# Editing a minibinder against a PD-(D/E)XK nuclease domain-containing protein

The target is a PD-(D/E)XK nuclease domain-containing protein from Thermodesulfobacteriota.

Target sequence: HDWYRKTELSGYEGFYASIFYCYFTALGVEVRVEEAVSHGRLDMAVIFEGRCFLFEFKVVELEPEGKALEQIKARGYHEKYFDKCQNIYLIGVEFSKKERNIVGFEWEVVGD

Starting binder: QKSFYDIQLGILIALANLIARKKKLYFSKSEVNGNEVSEEIYELYLEADDDEDDDELIEKSFEIIKEYIKKNQ

All structures and effects described here are computed predictions, with nothing measured in a laboratory.

## 1. F4->L + A16->I

F4->L + A16->I ranks level with the starting design, which remains the reference. Leucine still meets target Y16, N101 and I102, but loses F95 and the backbone hydrogen bond to N101. The new isoleucine trades target Y23 for F24 and L27, perhaps compensating.

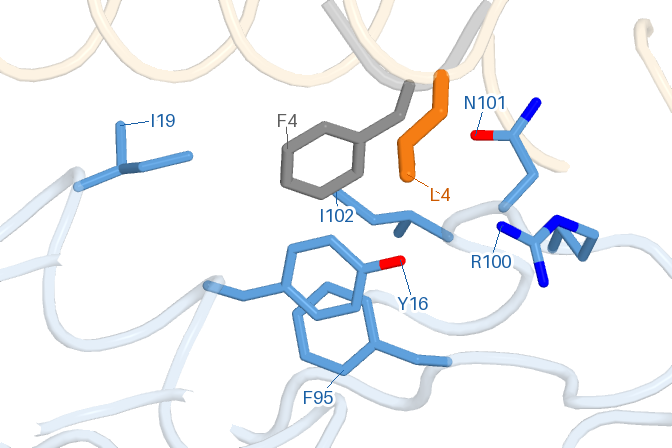
F4->L near target Y16, F95, N101 and I102, with the old side chain gray, the new one orange and target residues blue. Each close-up shows one of several predicted models, with close polar atoms joined by dashes; only those that persist from model to model count as bonds in the text.

## 2. F4->P + I19->R

F4->P + I19->R is predicted to be harmless but brings no gain, so the reference stands. Proline retains only packing against target Y16 and N101. Arginine leaves target V29, stays against F48 and hydrogen-bonds to the L27 backbone; its long stem may partly replace isoleucine.

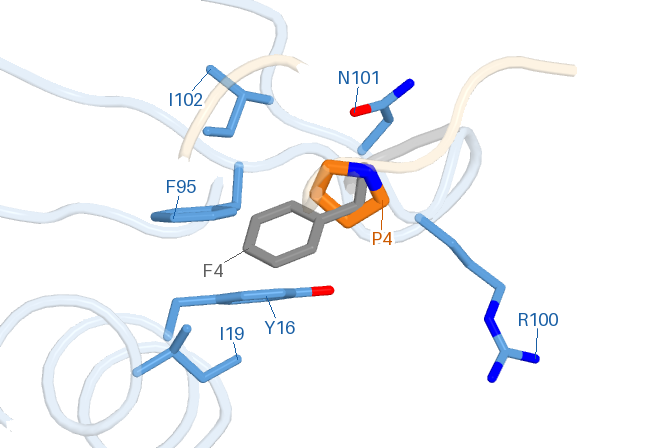
F4->P beside target Y16, F95, N101 and I102.

## 3. I19->M + E59->S

I19->M + E59->S leaves expected affinity about the same and is not adopted. Methionine covers target V29 and F48 as isoleucine does, and serine still touches target W107, consistent with a largely preserved interface.

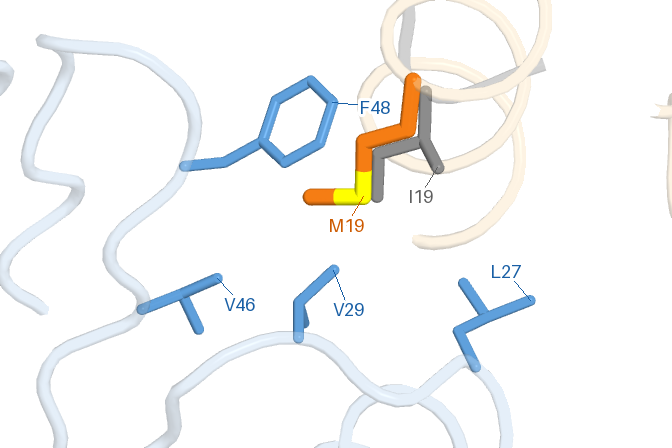
I19->M among target L27, V29, V46 and F48.

## 4. Q8->Y + E63->V

Q8->Y + E63->V scores alongside the reference and is set aside. Tyrosine keeps target F20 and exchanges I19 for Y16 and I102, while valine settles against target W107. Losses may offset this: binder E59 leaves target W107, and binder F62 leaves target F53.

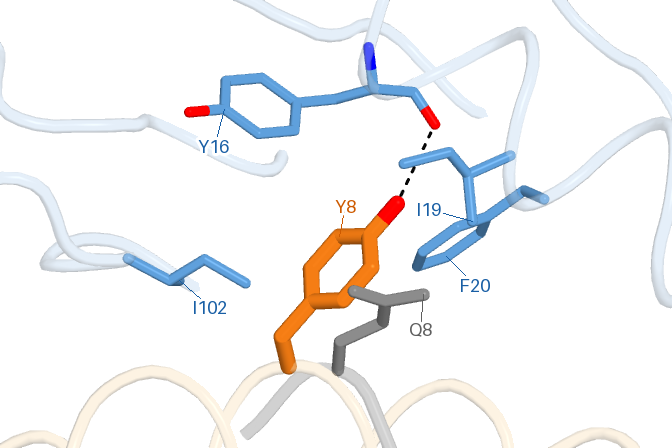
Q8->Y with target Y16, I19, F20 and I102.

## 5. L9->Y + E59->K

L9->Y + E59->K ranks better and becomes the reference. In helix 3, lysine keeps the contact with target W107 and forms a salt bridge to target D112, which glutamate cannot do. Binder E63 also gains packing and a hydrogen bond with W107. Position 9 has no consistent target contact before or after, so the charge reversal is the likelier cause, though it is not isolated.

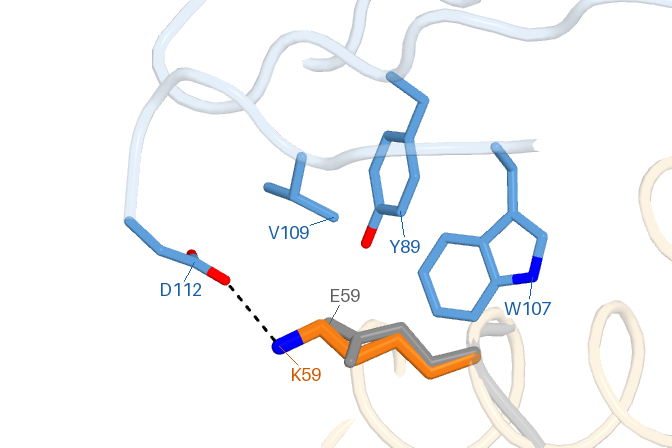
E59->K near target Y89, W107, V109 and D112.

## 6. S3->I + F4->L

S3->I + F4->L is expected to reduce affinity. Isoleucine lacks the hydroxyl of the loop serine, and the hydrogen bond to target N101 disappears. Leucine keeps its backbone bond to N101 but none of phenylalanine's packing. Since variant 1 tolerates this leucine, the edit at position 3, or the combination, may be responsible.

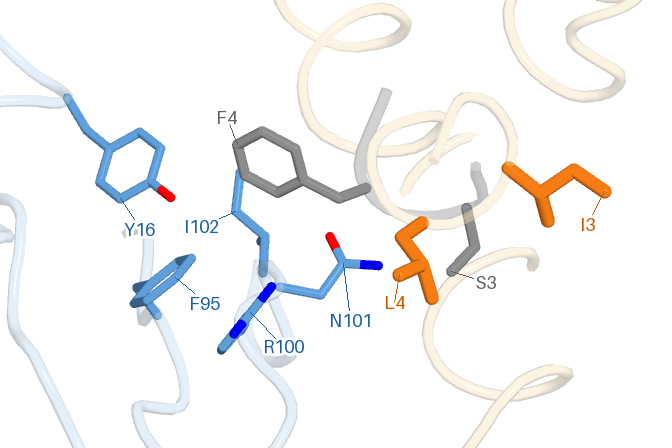
S3->I + F4->L beside target Y16, F95, N101 and I102.

## 7. L15->W + D55->R

L15->W + D55->R scores below the reference. Tryptophan still meets target F24, F53 and F55, but neighboring binder I11, L12 and L18 lose contacts, suggesting crowding. Arginine pairs with target D112 at the expense of aspartate's salt bridge to target R51 and hydrogen bond to Y89.

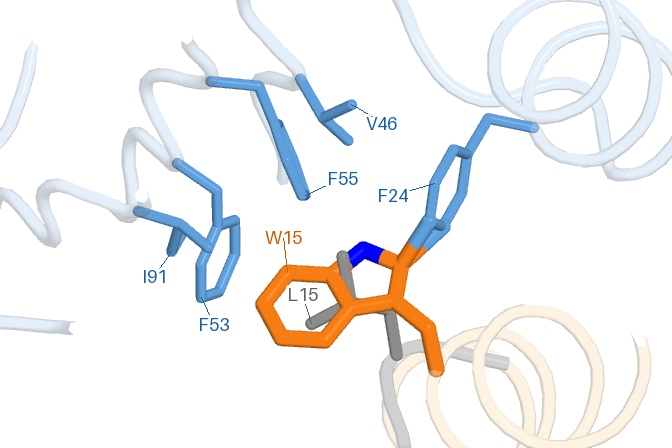
L15->W among target F24, V46, F53, F55 and I91.

## 8. I58->E + E63->K

I58->E + E63->K ranks far worse. The binder cannot be placed reliably, so its new contacts are unknown. In the reference, I58 lies against target F53 and Y89, where burying a charge is probably costly; the hydrogen bond from binder E63 to target W107 is also at risk.

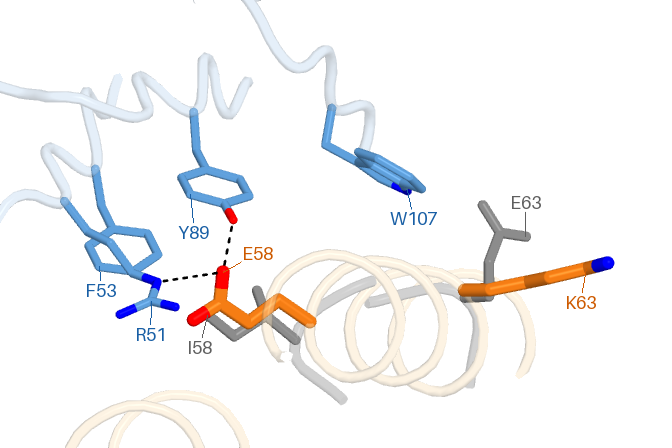
I58->E + E63->K with target R51, F53, Y89 and W107.

## 9. K22->R + D55->N + I65->M

K22->R + D55->N + I65->M is predicted to be harmful. Arginine replaces packing against target F48 and E49 with a salt bridge to E49. Neutral asparagine hydrogen-bonds to target R51 and Y89 but gives up the charge pairing, a plausible cost. Methionine stays on target F105, although binder I11 loses its contact there.

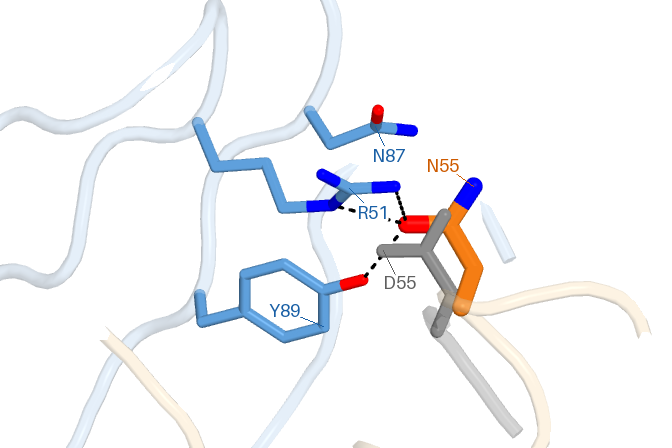
D55->N near target R51, N87 and Y89.

## 10. L12->Y + K66->S

L12->Y + K66->S is expected to enhance affinity, and both edits carry forward. In helix 1, tyrosine keeps target Y23 and F24 and reaches L27 instead of F20. In helix 3, lysine only grazes target F105, whereas serine hydrogen-bonds to its backbone. Either the broader ring or the short polar side chain could supply the gain.

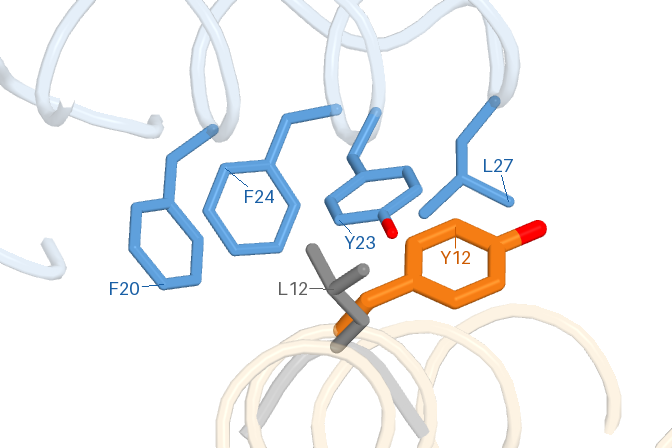
L12->Y beside target F20, Y23, F24 and L27.

## 11. F4->L + L18->H + I69->V

F4->L + L18->H + I69->V scores above the reference and replaces it. Leucine loses target Y16, keeps F95, N101 and I102, and makes a backbone hydrogen bond to N101, as does binder K2. Histidine retains target F53 while moving from F48 to R51. Valine keeps target V103 and trades F105 for I102 and G104. Smaller side chains may seat more closely along this target strand, but no edit can be credited alone.

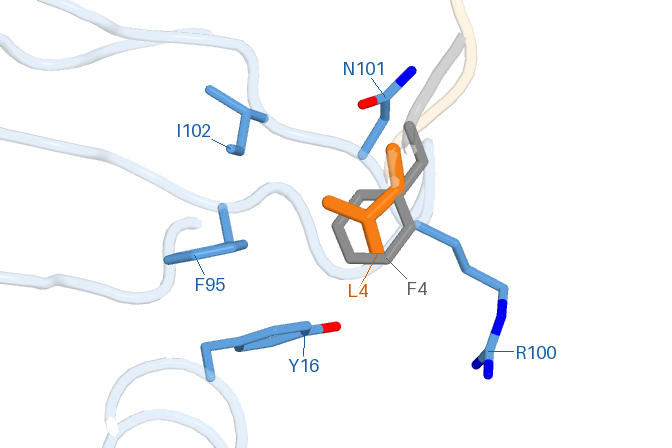
F4->L with target Y16, F95, N101 and I102.

## 12. S3->Q + L4->H + F62->I

S3->Q + L4->H + F62->I scores far below the reference. Position 3 remains marginal. Histidine gains a hydrogen bond to the target R100 backbone but loses the nonpolar F95 and I102. Isoleucine, shorter than phenylalanine, no longer reaches target F53 and I91. Thinner hydrophobic packing at both sites is a likely explanation.

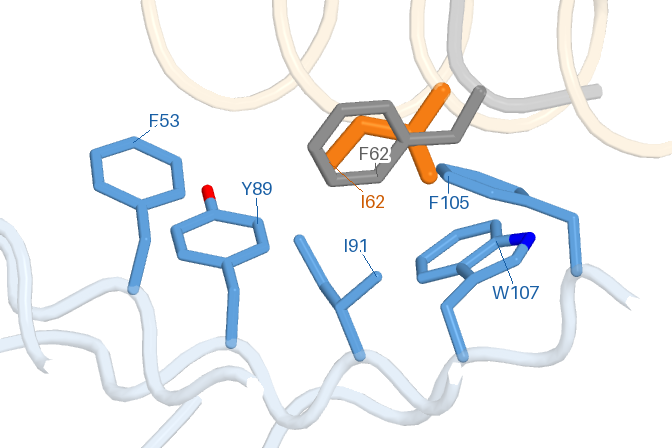
F62->I among target F53, Y89, I91, F105 and W107.

## 13. Q8->V + L15->M

A large drop in affinity is predicted for Q8->V + L15->M. Valine keeps target F20 and adds Y23; methionine keeps target F24, V46 and F53 but loses F55. Branched leucine may fit this pocket better, yet such modest contact changes do not explain the size of the drop.

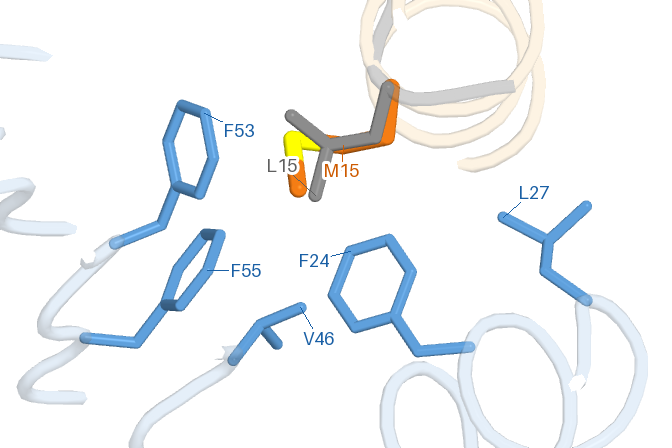
L15->M near target F24, V46, F53 and F55.

## 14. I19->N + K22->R + F62->Q

With I19->N + K22->R + F62->Q, the binder ranks far worse, and its placement is uncertain. Polar amides replace the isoleucine against target L27, V29 and F48 and the phenylalanine in the target's aromatic patch, probably covering both poorly. Arginine preserves a positive charge that in the reference lies near target R51.

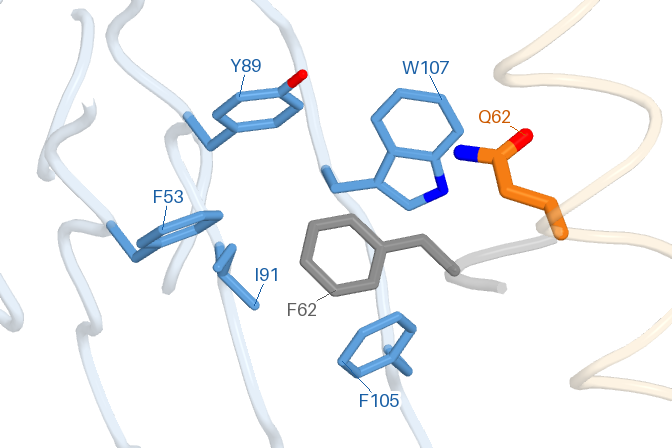
F62->Q, overlaid on the reference pose, with target F53, Y89, I91, F105 and W107.

## 15. I58->R + F62->E

I58->R + F62->E is predicted to be very harmful. No dependable arrangement of the complex emerges. The original residues sit a helical turn apart and share target F53 and Y89; charged replacements would presumably shed water there with little in return.

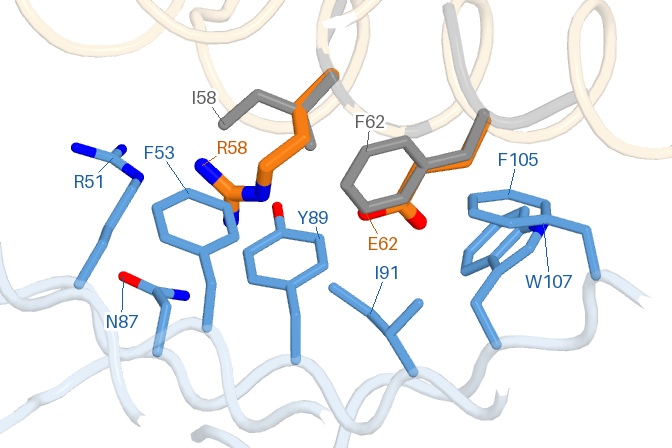
I58->R + F62->E, overlaid on the reference pose, near target R51, F53, Y89 and W107.

## 16. A16->Y + K59->R + Q73->E

A16->Y + K59->R + Q73->E ranks worse. Tyrosine, like alanine, touches only target L27. Arginine keeps target W107 and loses V109, while forming a salt bridge to D112 that the current reference lacks. Terminal glutamate loses glutamine's packing and backbone hydrogen bond at target V103, losses that may outweigh the bridge.

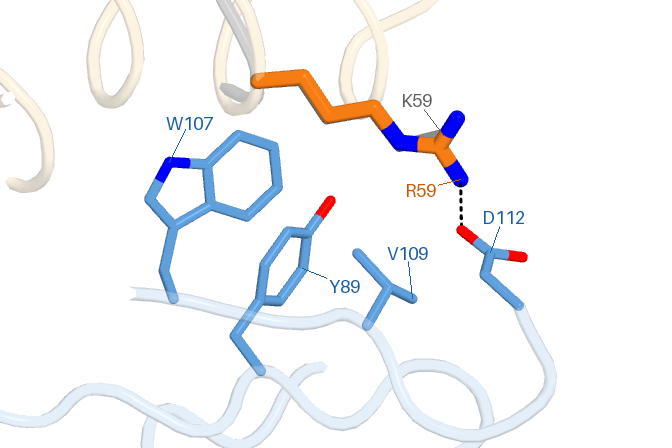
K59->R beside target Y89, W107, V109 and D112.

## 17. Y9->F + K59->I + F62->I

Y9->F + K59->I + F62->I is expected to reduce affinity sharply. Binder Y9 by now rests on target Y23, which phenylalanine only brushes. Position 59 keeps target W107 and V109. As in variant 12, binder I62 misses target F53 and I91 and binder L15 loses target F55, strengthening the inference that the ring at 62 matters.

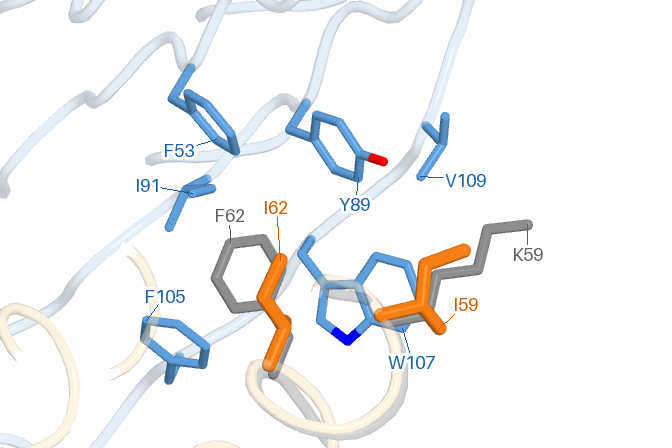
K59->I + F62->I with target F53, I91, W107 and V109.

## 18. H18->L + D55->E + F62->K

H18->L + D55->E + F62->K scores far below the reference and yields no trustworthy pose. Leucine restores the starting residue near target F53, and glutamate keeps the charge that pairs with target R51. Lysine, bringing charge into the aromatic patch, is therefore the main suspect.

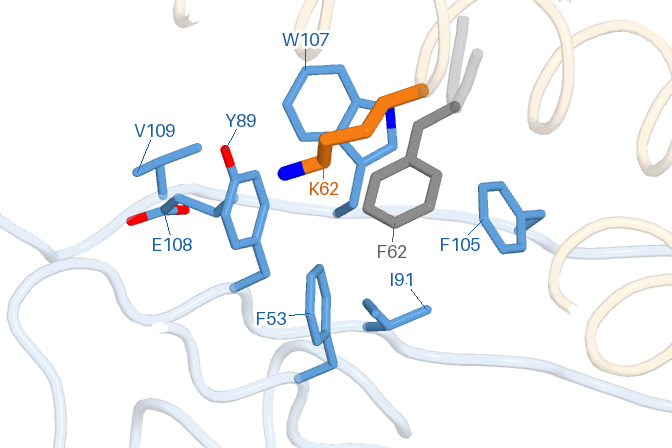
F62->K, overlaid on the reference pose, among target F53, Y89, I91, F105 and W107.

## What the target wants

Variant 11 is the best design and ranks far better than the start. It carries F4->L + L9->Y + L12->Y + L18->H + E59->K + K66->S + I69->V.

Final binder: QKSLYDIQYGIYIALANHIARKKKLYFSKSEVNGNEVSEEIYELYLEADDDEDDDELIKKSFEIISEYVKKNQ

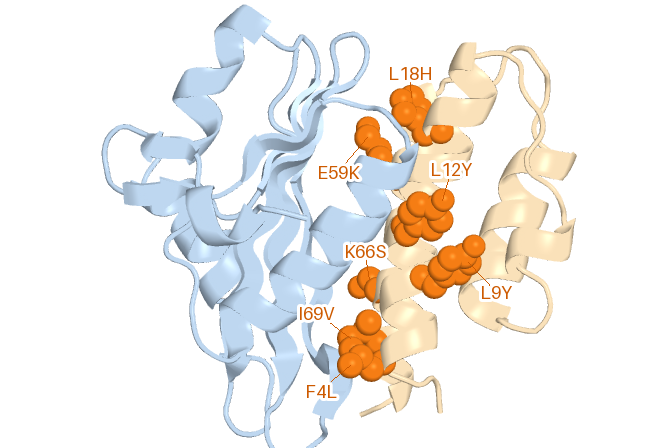
The final complex, with the target pale blue, the binder pale orange and side chains that differ from the start as orange spheres.

The predictions favor a hydrophobic center built from binder helices 1 and 3: leucine at 15 against target F24, V46, F53 and F55; isoleucine at 58 against target F53 and Y89; and phenylalanine at 62 spanning target F53, Y89, I91, F105 and W107. Because edits come in groups, each preference is an inference.

Around this center, they favor tyrosine at 12 beside target Y23 and L27, aspartate at 55 facing target R51 and Y89, and lysine at 59 along target W107. Serine at 66 and glutamine at 73 supply hydrogen bonds to the target backbone. Binder positions 4 and 19 are more permissive, with nonpolar residues serving well at both.

The predictions disfavor charge at binder positions 58 and 62, losing the ring at 62 even to isoleucine, reshaping the leucine at 15, and giving up the acid at 55. A new salt bridge at the rim does not appear to repay lost packing and hydrogen bonds.